Interface substitutions in a nanobody designed against a DUF4242 domain-containing protein

The target was a DUF4242 domain-containing protein from Actinomycetes.

Target sequence: MKRFLIERQIPGASELTEEQLAGIAAKSNDVVASLGVPYRWITSYVAGDKIYCVHEAEDEDTIREHARRGGFPANSVTEVANEFGPHTAERMVSTH

Starting nanobody (VHH), numbered sequentially along the chain: EVQLVESGGGVVQPGGSLRLSCAASGFTSDLPFAYWYRQAAGIERELIASIIFGDIIKYVDSVKGRFTISRDNSENTMYLQMNSLRAEDTGLYYCASIGTPIDDPDDFYLYWGQGTLVTVSS

This is the structural model for those sequences.
Amino acid sequence: MKRFLIERQIPGASELTEEQLAGIAAKSNDVVASLGVPYRWITSYVAGDKIYCVHEAEDEDTIREHARRGGFPANSVTEVANEFGPHTAERMVSTH
Amino acid sequence: EVQLVESGGGVVQPGGSLRLSCAASGFTSDLPFAYWYRQAAGIERELIASIIFGDIIKYVDSVKGRFTISRDNSENTMYLQMNSLRAEDTGLYYCASIGTPIDDPDDFYLYWGQGTLVTVSS
């Protein structure tokens, strides 16, 4: 599967409570189960009036089908080419 | 082709009521996001009421208990019922929603109406 970064413009996103985010997460999990194809929701970050999601799927069309079924905005869907961090300068063997 | 059209603004006395409507057209599906913003002269546009993901309703403190946001999916219309109006409620009221245009299903964006003027004065 490919990894995608998804940007979602949602006014009021930072005012969502933990309980409200749990309800949204349950909806997302139900949509994932409904797709009938390999799909993984990795994590999401709420910042300002946006939610940034990291998902894995076969292609962008699958990411957008999840968005459409759940009513989740998908303003940008970009394949993650690479990940790196502070320890990348020392690493000669890829992590998992 | 997508449109959000507000109506129902006007001049009203303090303590009065108005019901704003926002009719949506050109979208592929229901609009589970409904927003009302207002803009008073010299002030940035303020989000005052929202429906998020179809059922999460939020209000700014200054309108709680006086304003009610709602929507009617069968007519693809959202509403703002404004009761106990005050002079400080005077301004241009905008509806907004997140949706997908019929003619471009990949454009899942926030869309705006043109605004309707509410004036609260005697």

All structures and binding outcomes described here were computed, and none was measured in an experiment.

(1) The starting design served as the first template, the best design so far against which a mutant was judged. Ile98→Trp and Asp106→Trp were made together in CDR3, where Ile98 had rested on target Pro73 and Asp106 had only grazed target Arg64. Predicted affinity for the target worsened greatly, and the template was kept. The mutant could not be placed on the target with confidence. Either indole might have crowded the interface, but this pair alone could not show which was responsible.

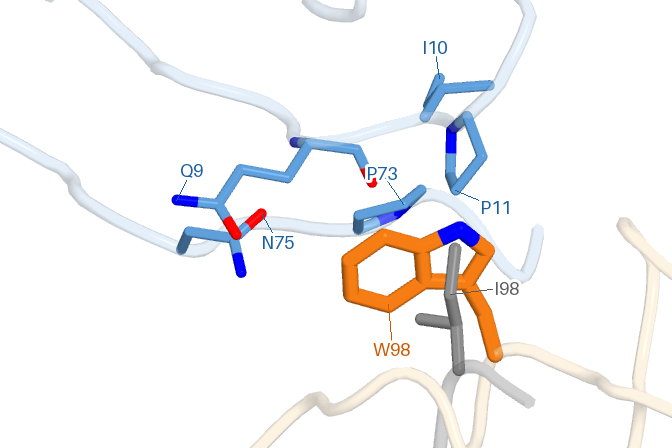
Ile98→Trp, with the old side chain in gray, the new one in orange, and target residues including Pro11, Pro73 and Asn75 in blue. These views use one predicted model apiece and draw its polar contacts as dashes; a bond that most other predictions lack is treated as absent in the text.

(2) Tyr35→Met replaced a CDR1 tyrosine that lay against target Pro11 and hydrogen-bonded to its backbone. In the predictions, this variant looked like a far worse binder than the template, and it was set aside. No reliable complex emerged. Methionine has neither a flat ring nor a hydroxyl, so it probably could not reproduce the combined packing and polar contact.

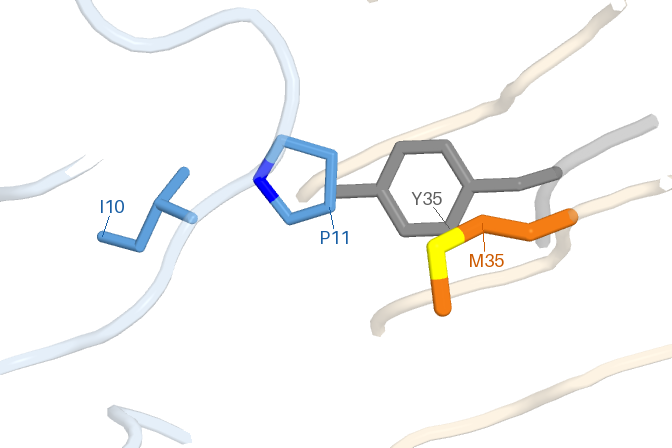
Tyr35→Met beside target Ile10 and Pro11.

(3) Phe53→Leu altered a CDR2 residue that sat in a hydrophobic patch formed by target Ile10, Ile24 and Phe72. The substitution was predicted to be unfavorable for binding and was not retained. Leu53 still met target Ile24 and Phe72 and reached Lys27, but it lost Ile10. Elsewhere, binder Asp106 gained a salt bridge to target Arg68. The smaller, branched side chain probably filled the patch less completely than an aromatic ring.

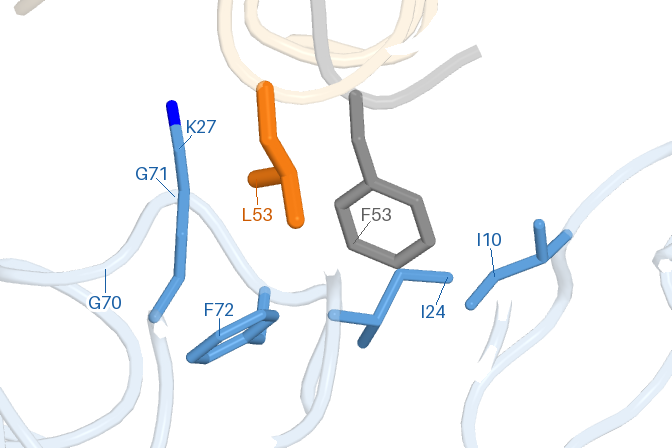
Phe53→Leu among target Ile10, Ile24, Lys27 and Phe72.

(4) Phe53→Trp enlarged the same ring, which had contacted target Ile10, Ile24 and Phe72. The mutant was expected to bind the target about as before, and the template stood. Trp53 preserved those contacts and added a hydrogen bond to the backbone of target Gly71, while binder Asp106 again paired with target Arg68. The patch apparently accepted either aromatic residue, although the contacts did not explain why the added interactions brought no gain.

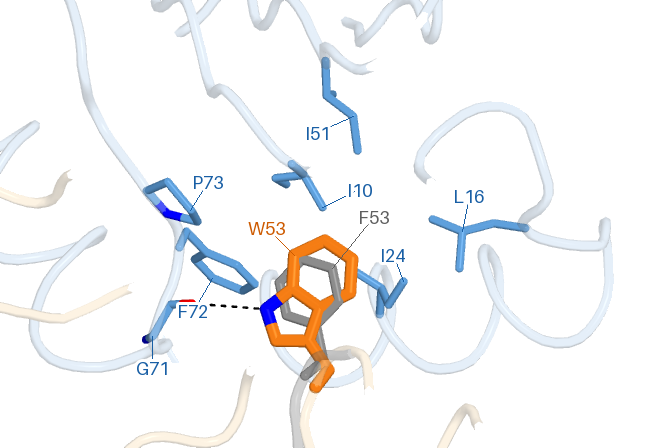
Phe53→Trp with target residues including Ile10, Ile24, Gly71 and Phe72.

(5) Tyr35→Arg introduced a positive charge where the tyrosine had engaged both the ring and the backbone of target Pro11. Computed affinity fell sharply, and the mutant was dropped. Its position on the target was uncertain. Arginine can donate hydrogen bonds, but its flexibility and the cost of burying its charge may have made it a poor partner for a nonpolar proline.

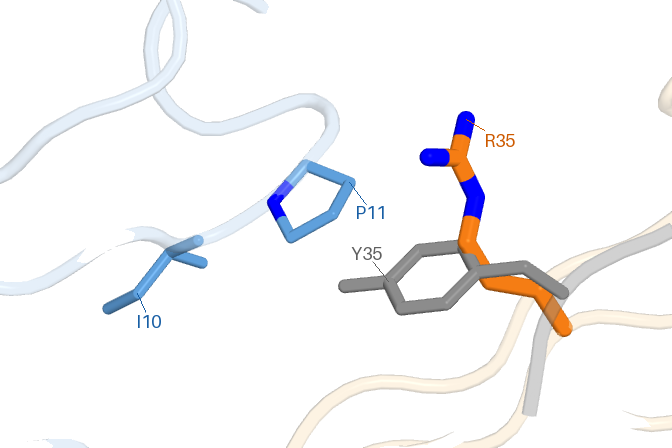
Tyr35→Arg next to target Ile10 and Pro11.

(6) Tyr35→Phe was combined with Phe108→Leu. Tyr35 had held target Pro11, while Phe108 in CDR3 had covered target Gly71, Phe72 and Pro73 and bonded through its own backbone to target Asn75. As modelled, the double mutant looked like a much poorer binder than the template, which was retained. No dependable binding mode was found. The missing hydroxyl at position 35, the smaller surface at position 108, or both could have been the cause.

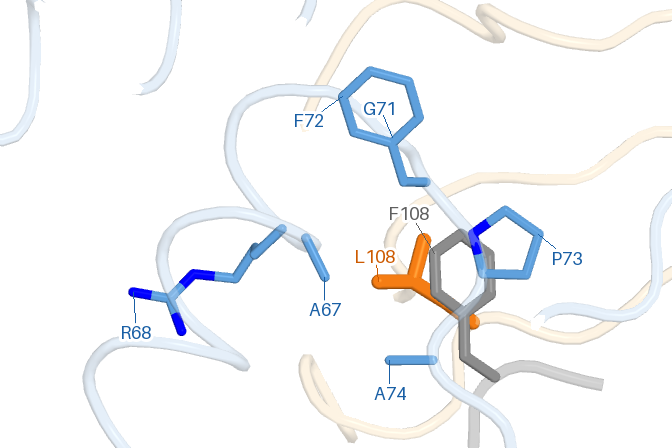
Phe108→Leu with target residues including Gly71, Phe72 and Pro73.

(7) Tyr35→Phe was next made alone, keeping the ring that lay on target Pro11 and removing the hydroxyl. It was predicted to be strongly unfavorable for binding and was rejected. Although the resulting complex was too uncertain to inspect, so small a chemical change pointed to the hydrogen bond with the Pro11 backbone as a key interaction. This substitution also sufficed to explain mutant 6, leaving the effect of Leu108 unknown.

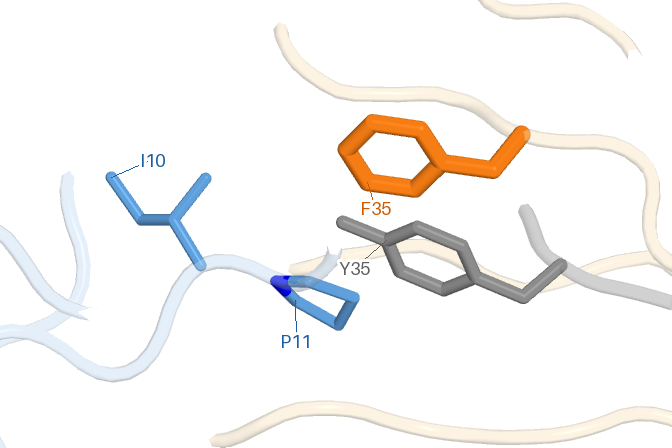
Tyr35→Phe alongside target Ile10 and Pro11.

(8) Ile52→Asn and Phe53→Trp changed neighboring CDR2 residues. Ile52 had touched target Gly12 and Leu16, and Phe53 had touched target Ile10, Ile24 and Phe72. The nanobody was now expected to bind far less readily, and neither substitution was kept. It adopted no convincing orientation on the target. Because Trp53 alone had been tolerated, the likelier cause was the polar asparagine at a hydrophobic contact, though an effect of the combination remained possible.

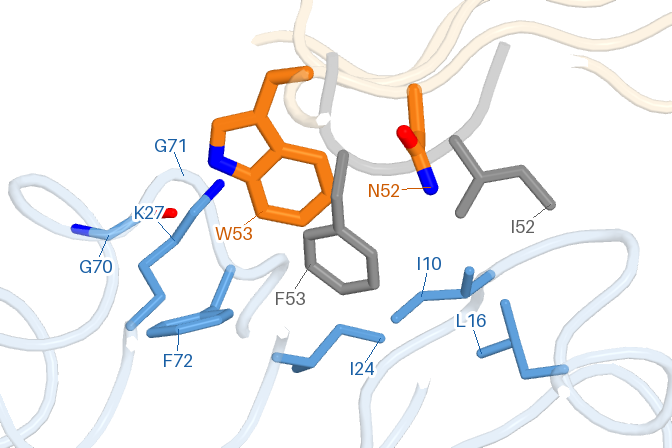
Ile52→Asn and Phe53→Trp laid onto the template's pose, with target Ile10, Leu16, Ile24 and Phe72.

(9) Ile98→Trp was tested by itself, replacing the compact side chain that rested on target Pro73. Modelled affinity worsened severely, and the template was unchanged. No trustworthy contacts could be assigned. The indole was probably too large for the space beside the proline. This substitution was enough to account for mutant 1, so Asp106→Trp could not be judged.

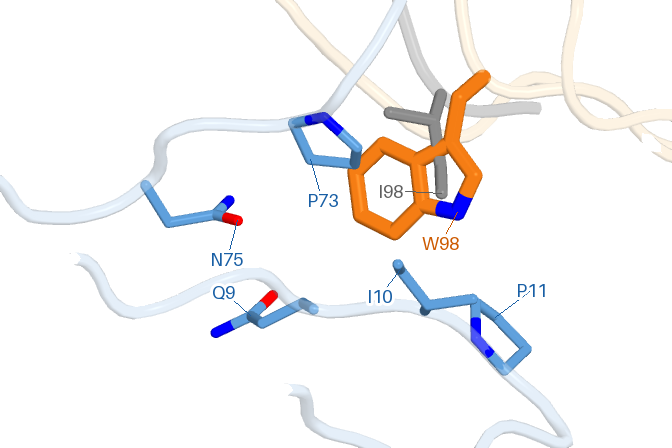
Ile98→Trp near target Gln9, Pro11, Pro73 and Asn75.

(10) Leu110→Tyr changed a CDR3 residue that shared target Pro11 with binder Tyr35. The variant looked like a worse binder than the template in the predictions and was not carried forward. The decline was smaller than those at positions 35 and 98, but the bound arrangement was again doubtful. A longer, rigid side chain with a polar tip may have fitted against the proline less well than leucine.

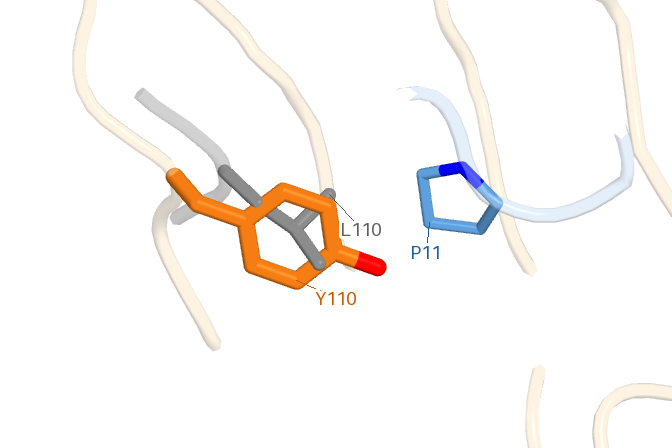
Leu110→Tyr beside target Pro11.

(11) Tyr35→Gln put a neutral amide in place of the phenol that packed against target Pro11 and bonded to its backbone. The substitution was computed to be highly unfavorable for binding, and Tyr35 was kept. The model gave no secure placement. As with arginine, the ability to donate a hydrogen bond seemed insufficient, perhaps because glutamine lacks the reach and rigidity of tyrosine.

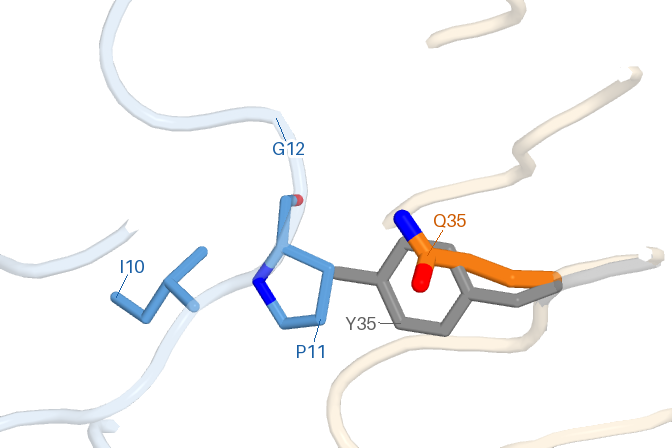
Tyr35→Gln laid onto the template's pose, with target Ile10, Pro11 and Gly12.

(12) Phe33→Tyr added a hydroxyl to a CDR1 ring that lay on target Pro73. The mutant was predicted to bind the target far more readily and became the new template. Tyr33 kept the Pro73 contact, extended to target Ile10 and Gly71, and hydrogen-bonded to the Gly71 backbone. Binder Ile52 also reached target Ile10, and binder Asp106 formed the salt bridge with target Arg68. That bridge had appeared in mutants 3 and 4 without a net benefit, so the likelier explanation was the new hydroxyl, which anchored an already packed ring to the target's main chain.

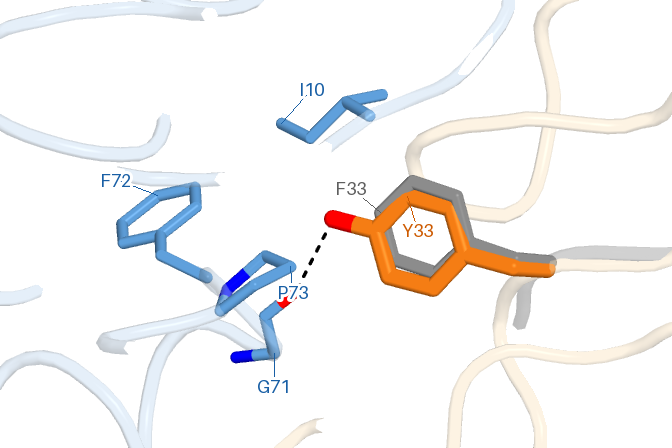
Phe33→Tyr with target Ile10, Gly71, Phe72 and Pro73.

(13) Tyr35→Val, made on the Tyr33 template, shortened the side chain that packed and hydrogen-bonded at target Pro11. Predicted affinity dropped steeply, and the mutant was discarded. No well-defined complex was obtained. Valine cannot form the side-chain hydrogen bond, and the anchor at position 33 apparently did not make the one at position 35 dispensable.

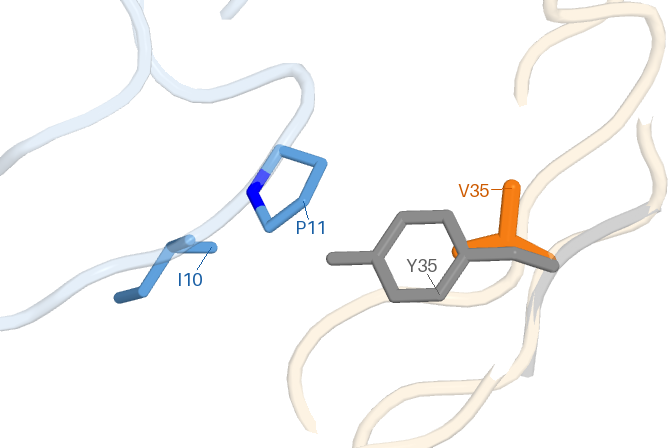
Tyr35→Val laid onto the template's pose, with target Ile10 and Pro11.

(14) Tyr33→Ile and Tyr35→Met replaced both CDR1 tyrosines. Tyr33 had contacted target Ile10, Gly71 and Pro73, Tyr35 had contacted target Pro11, and each had bonded to the target backbone. By computation the variant looked like a far weaker binder than the template, which stayed in place. Its binding mode was unresolved. Loss of the backbone bonds was a plausible cause, but Met35 had been very damaging alone, so the share due to Ile33 could not be determined.

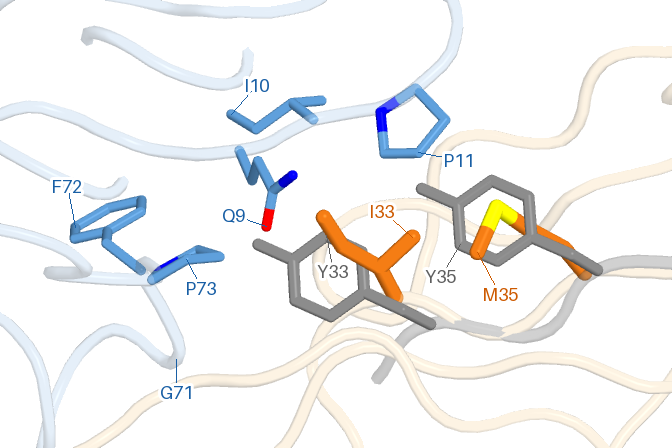
Tyr33→Ile and Tyr35→Met with target residues including Ile10, Pro11, Gly71 and Pro73.

(15) Asp55→Trp in CDR2 was paired with Phe108→Trp in CDR3. Asp55 had made no consistent contact, whereas Phe108 in this template lay on target Phe72 and Pro73 and bonded through its backbone to target Asn75. The pair was predicted to be favorable for binding, and the mutant became the template. Trp55 settled against Gln20 and Gly23 in a target helix, where glycine's lack of a side chain may leave room for a broad ring. Trp108 kept the earlier contacts and spread onto target Ala67, Gly71 and Ala74. Other binder residues adjusted: Phe53 exchanged target Ile10 for Lys27 and Gly71, Lys58 gained packing against target Glu15, and Ile52 lost target Ile10 and Leu16. Greater buried surface probably explained the gain, but neither tryptophan could be credited separately.

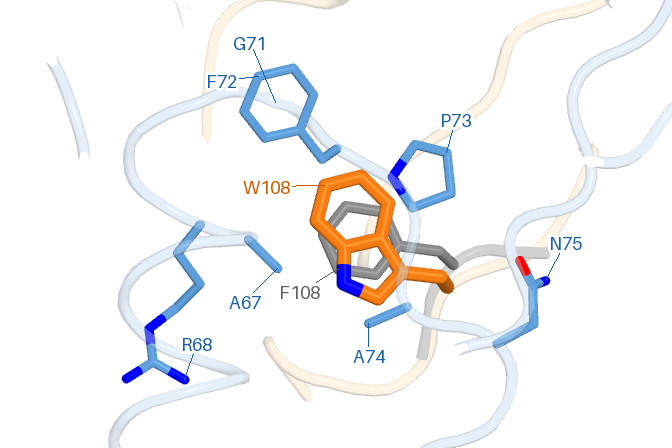
Phe108→Trp with target residues including Ala67, Gly71, Phe72, Pro73, Ala74 and Asn75.

(16) Pro32→Asn changed a CDR1 residue that only brushed target Gly71. The nanobody was expected to bind much as before, and the template was retained. Asn32 made no lasting contact. Binder Ile52 regained target Gly12, and binder Lys58 bonded to the backbone of target Glu15. Binder Phe53 returned to target Ile10 at the expense of Lys27 and Gly71, and binder Trp108 lost target Ala67. These shifts may have offset one another, with position 32 itself contributing little.

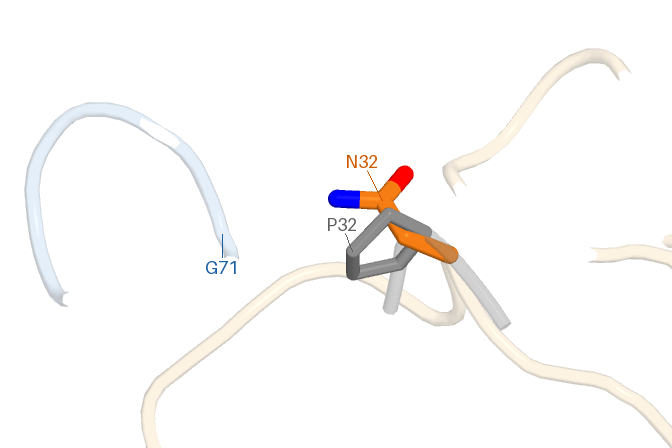
Pro32→Asn near target Gly71.

The best design overall was mutant 15, which carried Phe33→Tyr, Asp55→Trp and Phe108→Trp. It was predicted to bind far better than the starting nanobody, and its interface was modelled with confidence.

Final sequence: EVQLVESGGGVVQPGGSLRLSCAASGFTSDLPYAYWYRQAAGIERELIASIIFGWIIKYVDSVKGRFTISRDNSENTMYLQMNSLRAEDTGLYYCASIGTPIDDPDDWYLYWGQGTLVTVSS

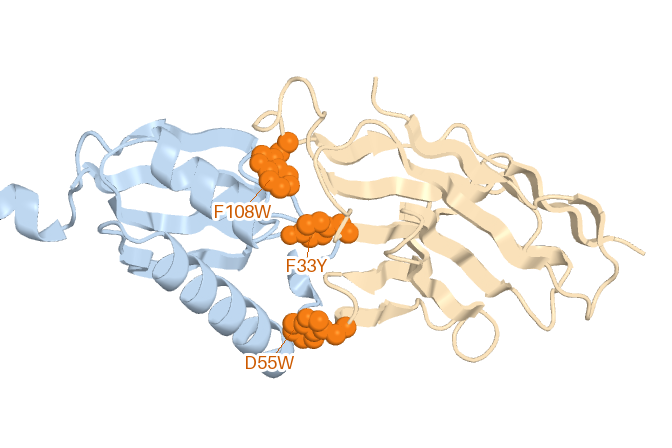
The whole final complex, with the target in pale blue, the binder in pale orange, and the side chains from Phe33→Tyr, Asp55→Trp and Phe108→Trp as orange spheres.

Taken together, the predictions favored a binder that gripped the target loops around Pro11 and Pro73 with a tyrosine at each. Binder Tyr35 packed against target Pro11 and bonded to its backbone, while binder Tyr33 packed against target Pro73 and bonded to the backbone of Gly71. Phenylalanine was far poorer at both positions, which implicated the hydroxyls. Beside these anchors, the aliphatic binder residues Ile98 and Leu110 suited the same prolines better than the larger aromatics tried.

Around this core, the predictions favored broad nonpolar surfaces. Binder position 53 preferred phenylalanine or tryptophan against target Phe72. Tryptophans at positions 55 and 108, supported only as a pair, covered target Gln20 and Gly23 and the Gly71 to Ala74 loop, respectively. The final interface also included binder Ile56 on target Leu16, Gln20 and Ile24, binder Lys58 on target Glu15, and binder Asp106 at target Arg64 and Arg68, although none was varied alone. The changes to avoid, by these predictions, were any of the tested replacements of Tyr35, added aromatic bulk at position 98 or 110, leucine at position 53 and, less certainly, a polar residue at position 52.